User: The target is an antitoxin VbhA domain-containing protein from Hymenobacter.

Target sequence: METPYFNPIPTDLPEQEAAARQKRQRHAEWGIAVASMGGTGPKPELLLELQRYIDGELTIQQIAQLPYSSELGKSAALQAILTRERLSSTV

Starting minibinder: SENEKILDKYVSKIKKGKSRVEKLRAVFEFLIALAKADTEVAKKILKEIDKSGPGDVDLVILAFLAFLEKYPVDEKYFERFIEVVLQ

In silico complex, binder last:
Amino acid sequence: METPYFNPIPTDLPEQEAAARQKRQRHAEWGIAVASMGGTGPKPELLLELQRYIDGELTIQQIAQLPYSSELGKSAALQAILTRERLSSTV
Amino acid sequence: SENEKILDKYVSKIKKGKSRVEKLRAVFEFLIALAKADTEVAKKILKEIDKSGPGDVDLVILAFLAFLEKYPVDEKYFERFIEVVLQ
Repeated sequence: METPYFNPIPTDLPEQEAAARQKRQRHAEWGIAVASMGGTGPKPELLLELQRYIDGELTIQQIAQLPYSSELGKSAALQAILTRERLSSTV
Repeated sequence: SENEKILDKYVSKIKKGKSRVEKLRAVFEFLIALAKADTEVAKKILKEIDKSGPGDVDLVILAFLAFLEKYPVDEKYFERFIEVVLQ
């Protein structure tokens, strides 16, 4: 691994908040690993937004509305996930 | 178990993949199966991957995270899958 993408999680957080940030960071790191297979990593601008997601400041829906990511927010796949009301109407 | 069979299937599929698009498709197919996600959402995700190809890393990351936020999965199976994929 070259360098870590994200800041260390503060050690003075309540236990529940620390665990939540660890989970969000784990998911972000998995997403980066998957998306970057065989090529390019995420742009620095997205990494800044993902840091805020890890810190609990932004949801993925809010990131999709920020100026940098708003074009990505138009994706039919992303909107289908974000706006889904029912989980299992067929499966 | 059903989840073990799903894991074995998709580990094999990603190892056989010849392109980034094929590997990404296998990853999302695995997630969809593991989460038992809605077939309509599944079709849209897979169609976007096929249409866009490997070029939009940022979109893939956001879709992945949105999916996990909406469709919680048994993370131990995904963690094992990721360890194999990154080898």

Every structure and binding outcome here is predicted, and none is measured. Does binding survive the binder replacements T39V and L86I intact?

Expert: Yes, predicted binding stays about the same. Binder position 39, in helix 3, has no stable target contact either way. In helix 5, I86 keeps leucine's contact with target A33 and also reaches M37, which binder V85 lets go. The starting design remains the reference.

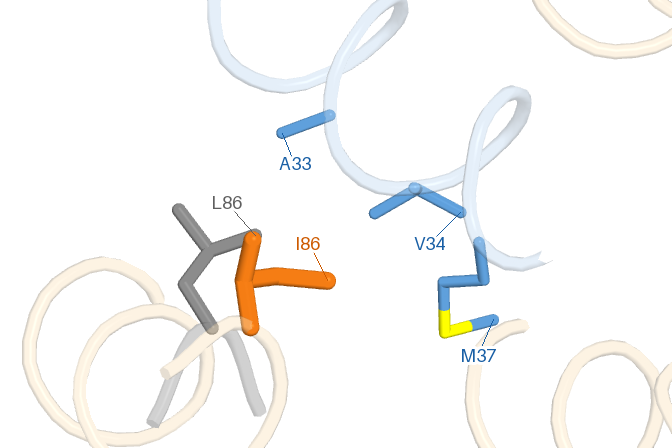
L86I beside target A33, V34 and M37, with the old side chain gray, the new one orange and target residues blue. Only one of the repeated predictions is pictured each time, with dashes for its possible hydrogen bonds; only those that persist from model to model count as bonds in the text.

User: Could R20Y with F78V give the binder a tighter hold?

Expert: Yes, a tighter hold is predicted. In helix 2, Y20 keeps arginine's hydrogen bond to the target A35 backbone and also settles against A35, M37 and G38. In helix 5, the smaller V78 still meets target W30. The added packing may help, but neither replacement can be credited alone. Both carry forward in the new reference.

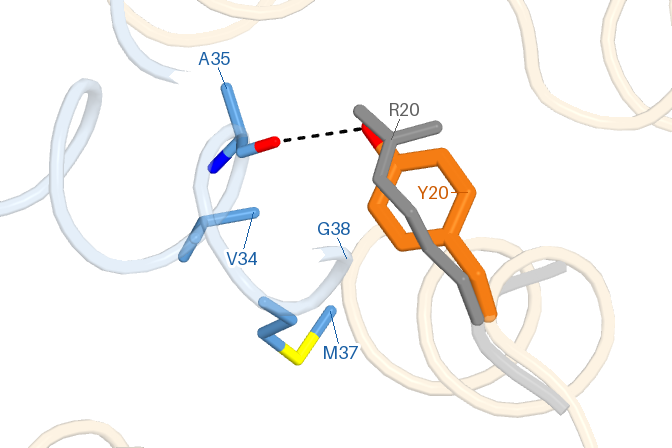
R20Y beside target V34, A35, M37 and G38.

User: Does the mutant with L65Y and Y71K retain less affinity than the reference?

Expert: Yes, its predicted affinity is far lower. Binder L65, in helix 4, nestles among target H27, A28, Y53 and I60, while binder loop residue Y71 only grazes target I81. The mutant cannot be placed reliably, so its contacts are unknown. Tyrosine may overcrowd the leucine's site, though Y71K could also contribute.

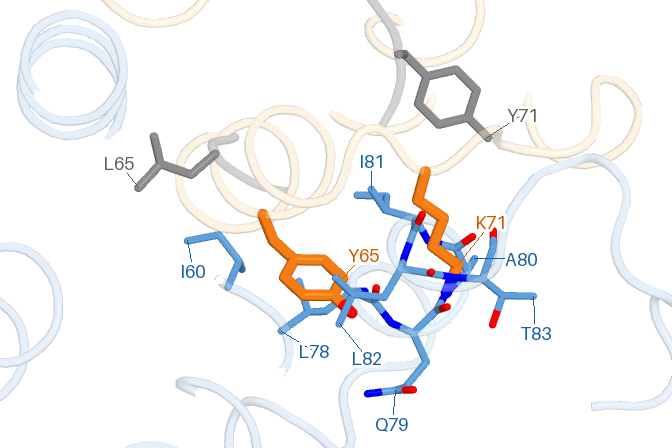
L65Y and Y71K laid onto the reference pose, with target residues including I60, I81 and L82.

User: Tighter or looser binding after D58L?

Expert: Looser, by prediction. Binder D58, in helix 4, hydrogen-bonds to the target's K43 backbone and to Y68. Leucine touches target L46, S69 and L72, but its side chain cannot form those bonds, which probably explains the decline. Binder I61 also loses contact with target P42 and L46.

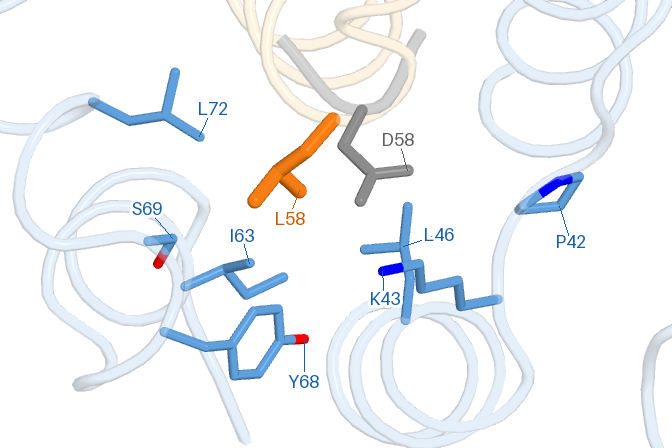
D58L among target K43, L46, Y68, S69 and L72.

User: Is the mutant with Y71F and L86H worse at binding than the reference?

Expert: No, it is computed to be about equivalent. In the binder loop, F71 rests against target I81 and R84, where tyrosine only skims I81. H86 keeps just a trace of leucine's contact with target A33. These shifts may cancel, or both may matter little.

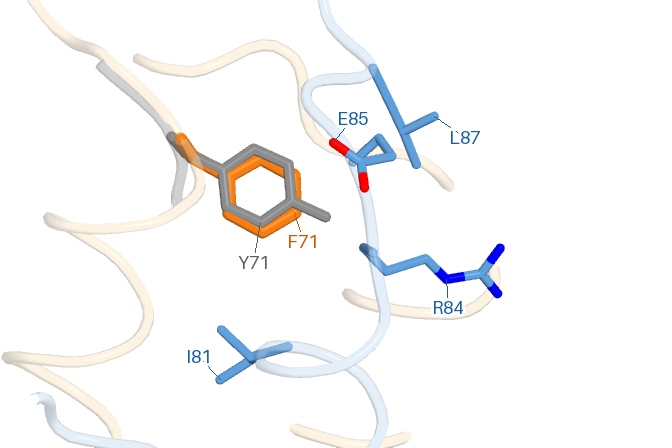
Y71F beside target I81, R84, E85 and L87.

User: Does binding survive Y20V intact?

Expert: Yes, it is predicted to stay essentially intact. Valine lacks tyrosine's hydrogen bond to target A35 but still touches M37 and G38, and nearby binder L24 picks up target V34 and M37. The ring and its bond therefore seem dispensable. The reference keeps Y20.

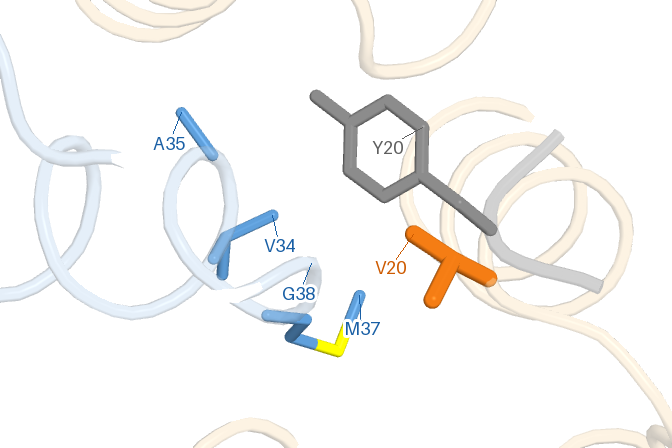
Y20V beside target V34, A35, M37 and G38.

User: Could D56L with K70W tighten the hold?

Expert: No, the modelled hold stays similar. Binder loop residue D56 brushes target L72, and leucine there finds no lasting partner. In helix 4, W70 keeps lysine's contacts with target I81 and L82 and adds R84, but gives up a hydrogen bond to the L82 backbone, possibly an even trade.

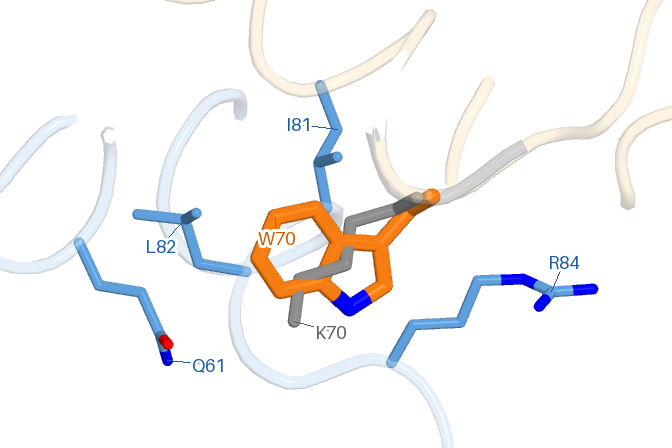
K70W beside target Q61, I81, L82 and R84.

User: Does the T39I mutant retain less affinity than the reference?

Expert: No, its expected affinity is about the same. Neither threonine nor isoleucine at this helix 3 position engages the target consistently, so the extra hydrophobic surface presumably has nothing there to cover.

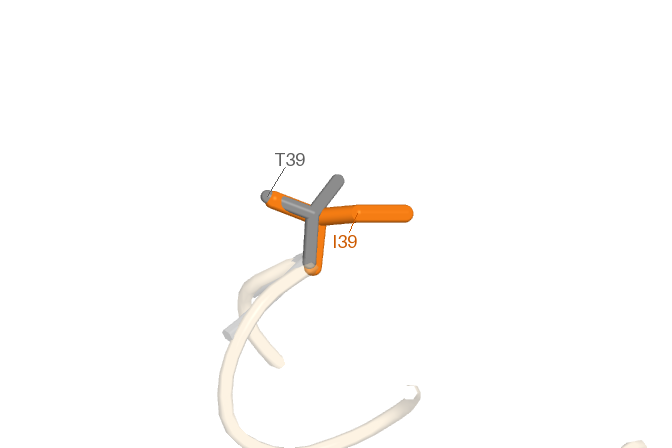
T39I, with no target residue close enough to be drawn.

User: Tighter or looser after E75D and L86F?

Expert: Neither, really, in the prediction. In helix 5, the shorter D75 loses glutamate's salt bridge to target K23 but preserves the bridge to R26 and the hydrogen bond to H27. F86 extends beyond target A33 to V34 and M37, while binder V85 loses target M37, so the ring may mostly redistribute packing.

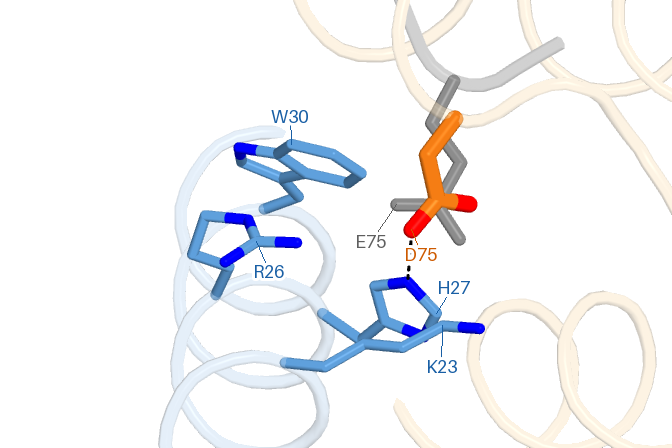
E75D beside target K23, R26, H27 and W30.

User: Is the mutant with D58E and I61N worse at binding than the reference?

Expert: Yes, it is predicted to be worse. E58 keeps the bond to the target K43 backbone but loses the one to Y68. Also in helix 4, I61 sits among target I32, A35, P42, L46 and L50. Asparagine gains target G31 and a bond to the I32 backbone, but loses P42 and L50. A polar amide probably suits this greasy pocket poorly, though either replacement could be responsible.

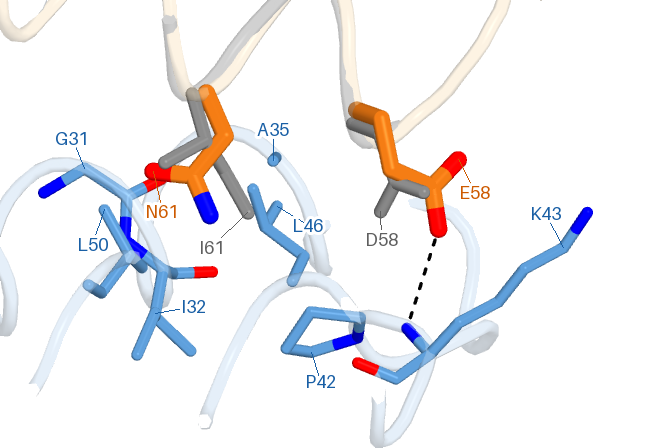
I61N and D58E among target I32, A35, P42, K43, L46 and L50.

User: Does binding survive E79Y intact?

Expert: Yes, computed binding is about unchanged. Glutamate and tyrosine at this helix 5 position both lean on target W30, and the ring finds no additional partner.

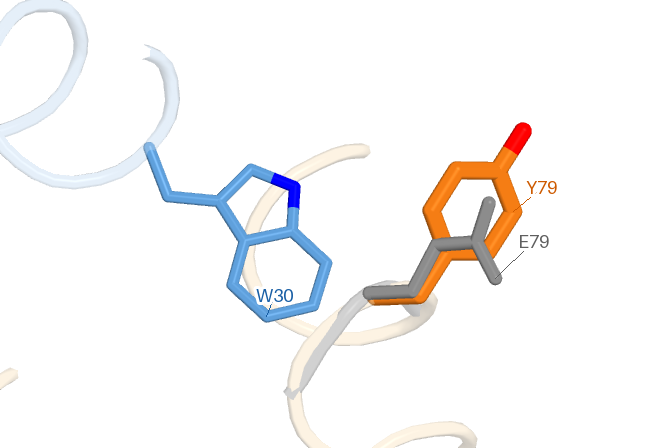
E79Y beside target W30.

User: Could E48Q give the binder a tighter hold?

Expert: No, the predicted hold stays similar. Binder E48, in helix 3, hydrogen-bonds to target S75 and the A77 backbone. Glutamine stays against A77 without those bonds, suggesting that they and the charge contribute little overall.

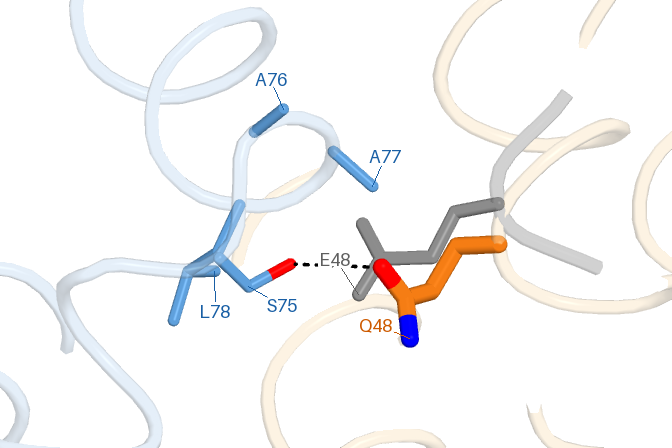
E48Q beside target S75, A76, A77 and L78.

User: Does the V41M mutant retain less affinity than the reference?

Expert: No, it is expected to retain about as much. In helix 3, valine hardly reaches target A80 and I81, whereas the longer methionine lies against both and R84. Contacts elsewhere come and go, including the loss of binder L62's with target I63, which may offset the extra reach.

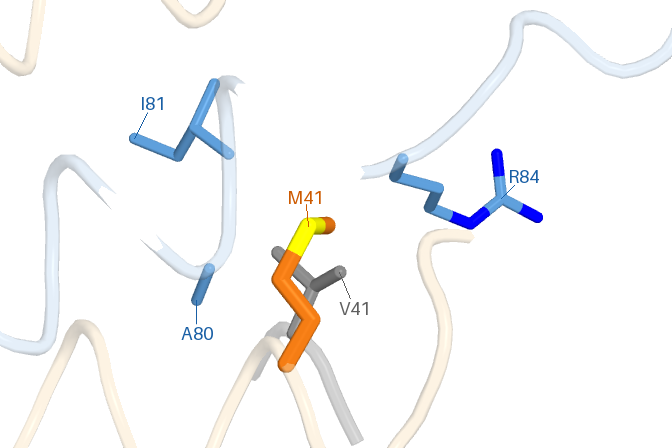
V41M beside target A80, I81 and R84.

User: Tighter or looser binding after E69D?

Expert: Neither, as modelled. Binder E69, in helix 4, makes glancing contact with target T59 and I60, while aspartate meets target Y53 and hydrogen-bonds to it. That bond may simply replace one with water.

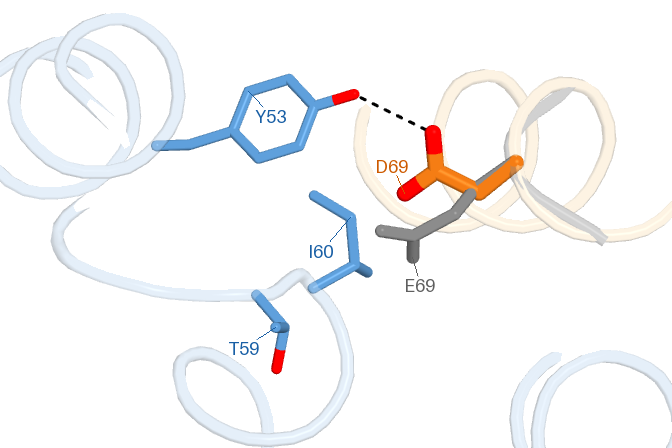
E69D beside target Y53, T59 and I60.

User: Is the mutant with L68P and E79Y worse at binding than the reference?

Expert: Yes, it is predicted to be far worse. Binder L68, in helix 4, rests on target H27, while proline has no stable target contact. Position 79 still meets target W30. Since E79Y alone is neutral, L68P is the likely cause. Proline lacks the backbone amide hydrogen that a helix needs and may distort this central binding helix.

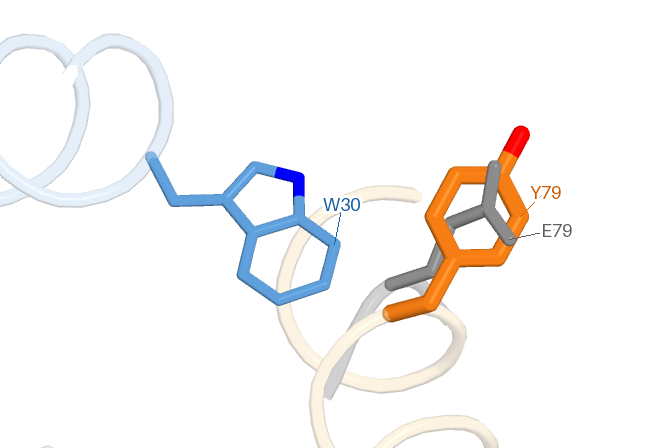
E79Y in this mutant, beside target W30.

User: Does binding survive I45T intact?

Expert: Yes, and predicted binding improves. In helix 3, isoleucine lies against target I81, whereas threonine only grazes A77 and I81. Binder E48 trades its hydrogen bond to target S75 for one to the A76 backbone, and binder L59 loses target S75 and L78. These contacts do not clearly explain the gain. I45T joins the reference.

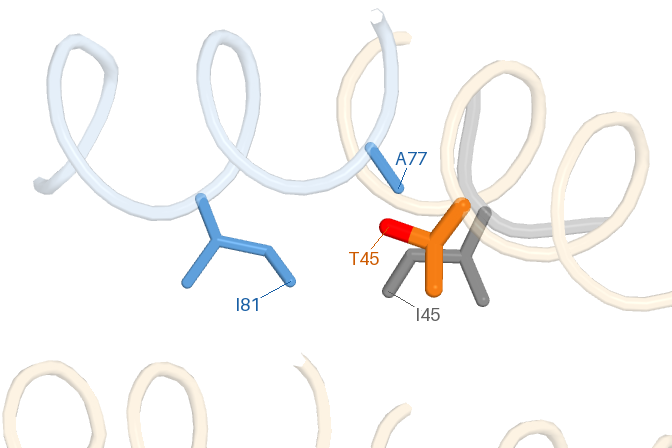
I45T beside target A77 and I81.

User: Which design is best overall?

Expert: The one carrying R20Y, I45T and F78V. It is predicted to bind far better than the start, with a confidently modelled interface.

Its sequence: SENEKILDKYVSKIKKGKSYVEKLRAVFEFLIALAKADTEVAKKTLKEIDKSGPGDVDLVILAFLAFLEKYPVDEKYVERFIEVVLQ

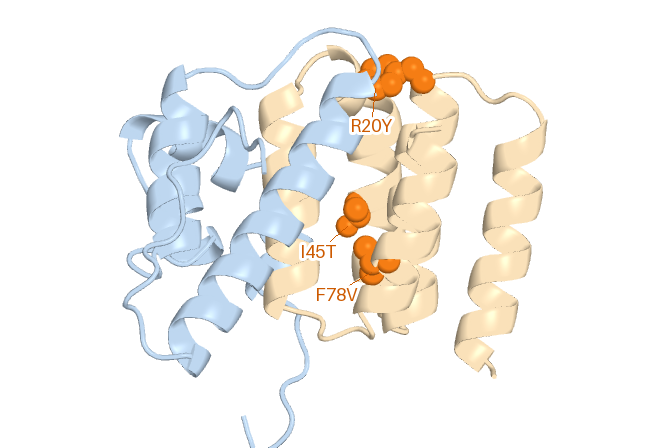
The whole final complex, with the target pale blue, the binder pale orange and side chains that differ from the start as orange spheres.

User: What does this target want from a binder?

Expert: The predictions favor an unbroken, largely hydrophobic helix 4. Binder I61 fills the pocket around target I32, P42 and L46, binder L62 meets target L72 and L78, and binder L65 fits between target H27, Y53 and I60. Binder position 58 is best served, among the residues tried, by aspartate, which bonds to both target K43 and Y68.

Alongside that core, binder helices 2 and 5 cover target W30, V34 and M37 with mostly nonpolar side chains. Tyrosine or valine at binder position 20 does well together with V78, and either acidic residue at 75 pairs with target R26. Threonine is favored over isoleucine at binder position 45, while 39, 41, 48, 69, 79 and 86 tolerate the replacements tried without a clear gain.

The predictions argue against proline within helix 4 and leucine at binder position 58. Less certainly, because these replacements come paired with others, they also disfavor a polar residue at 61 and a bulky aromatic at 65.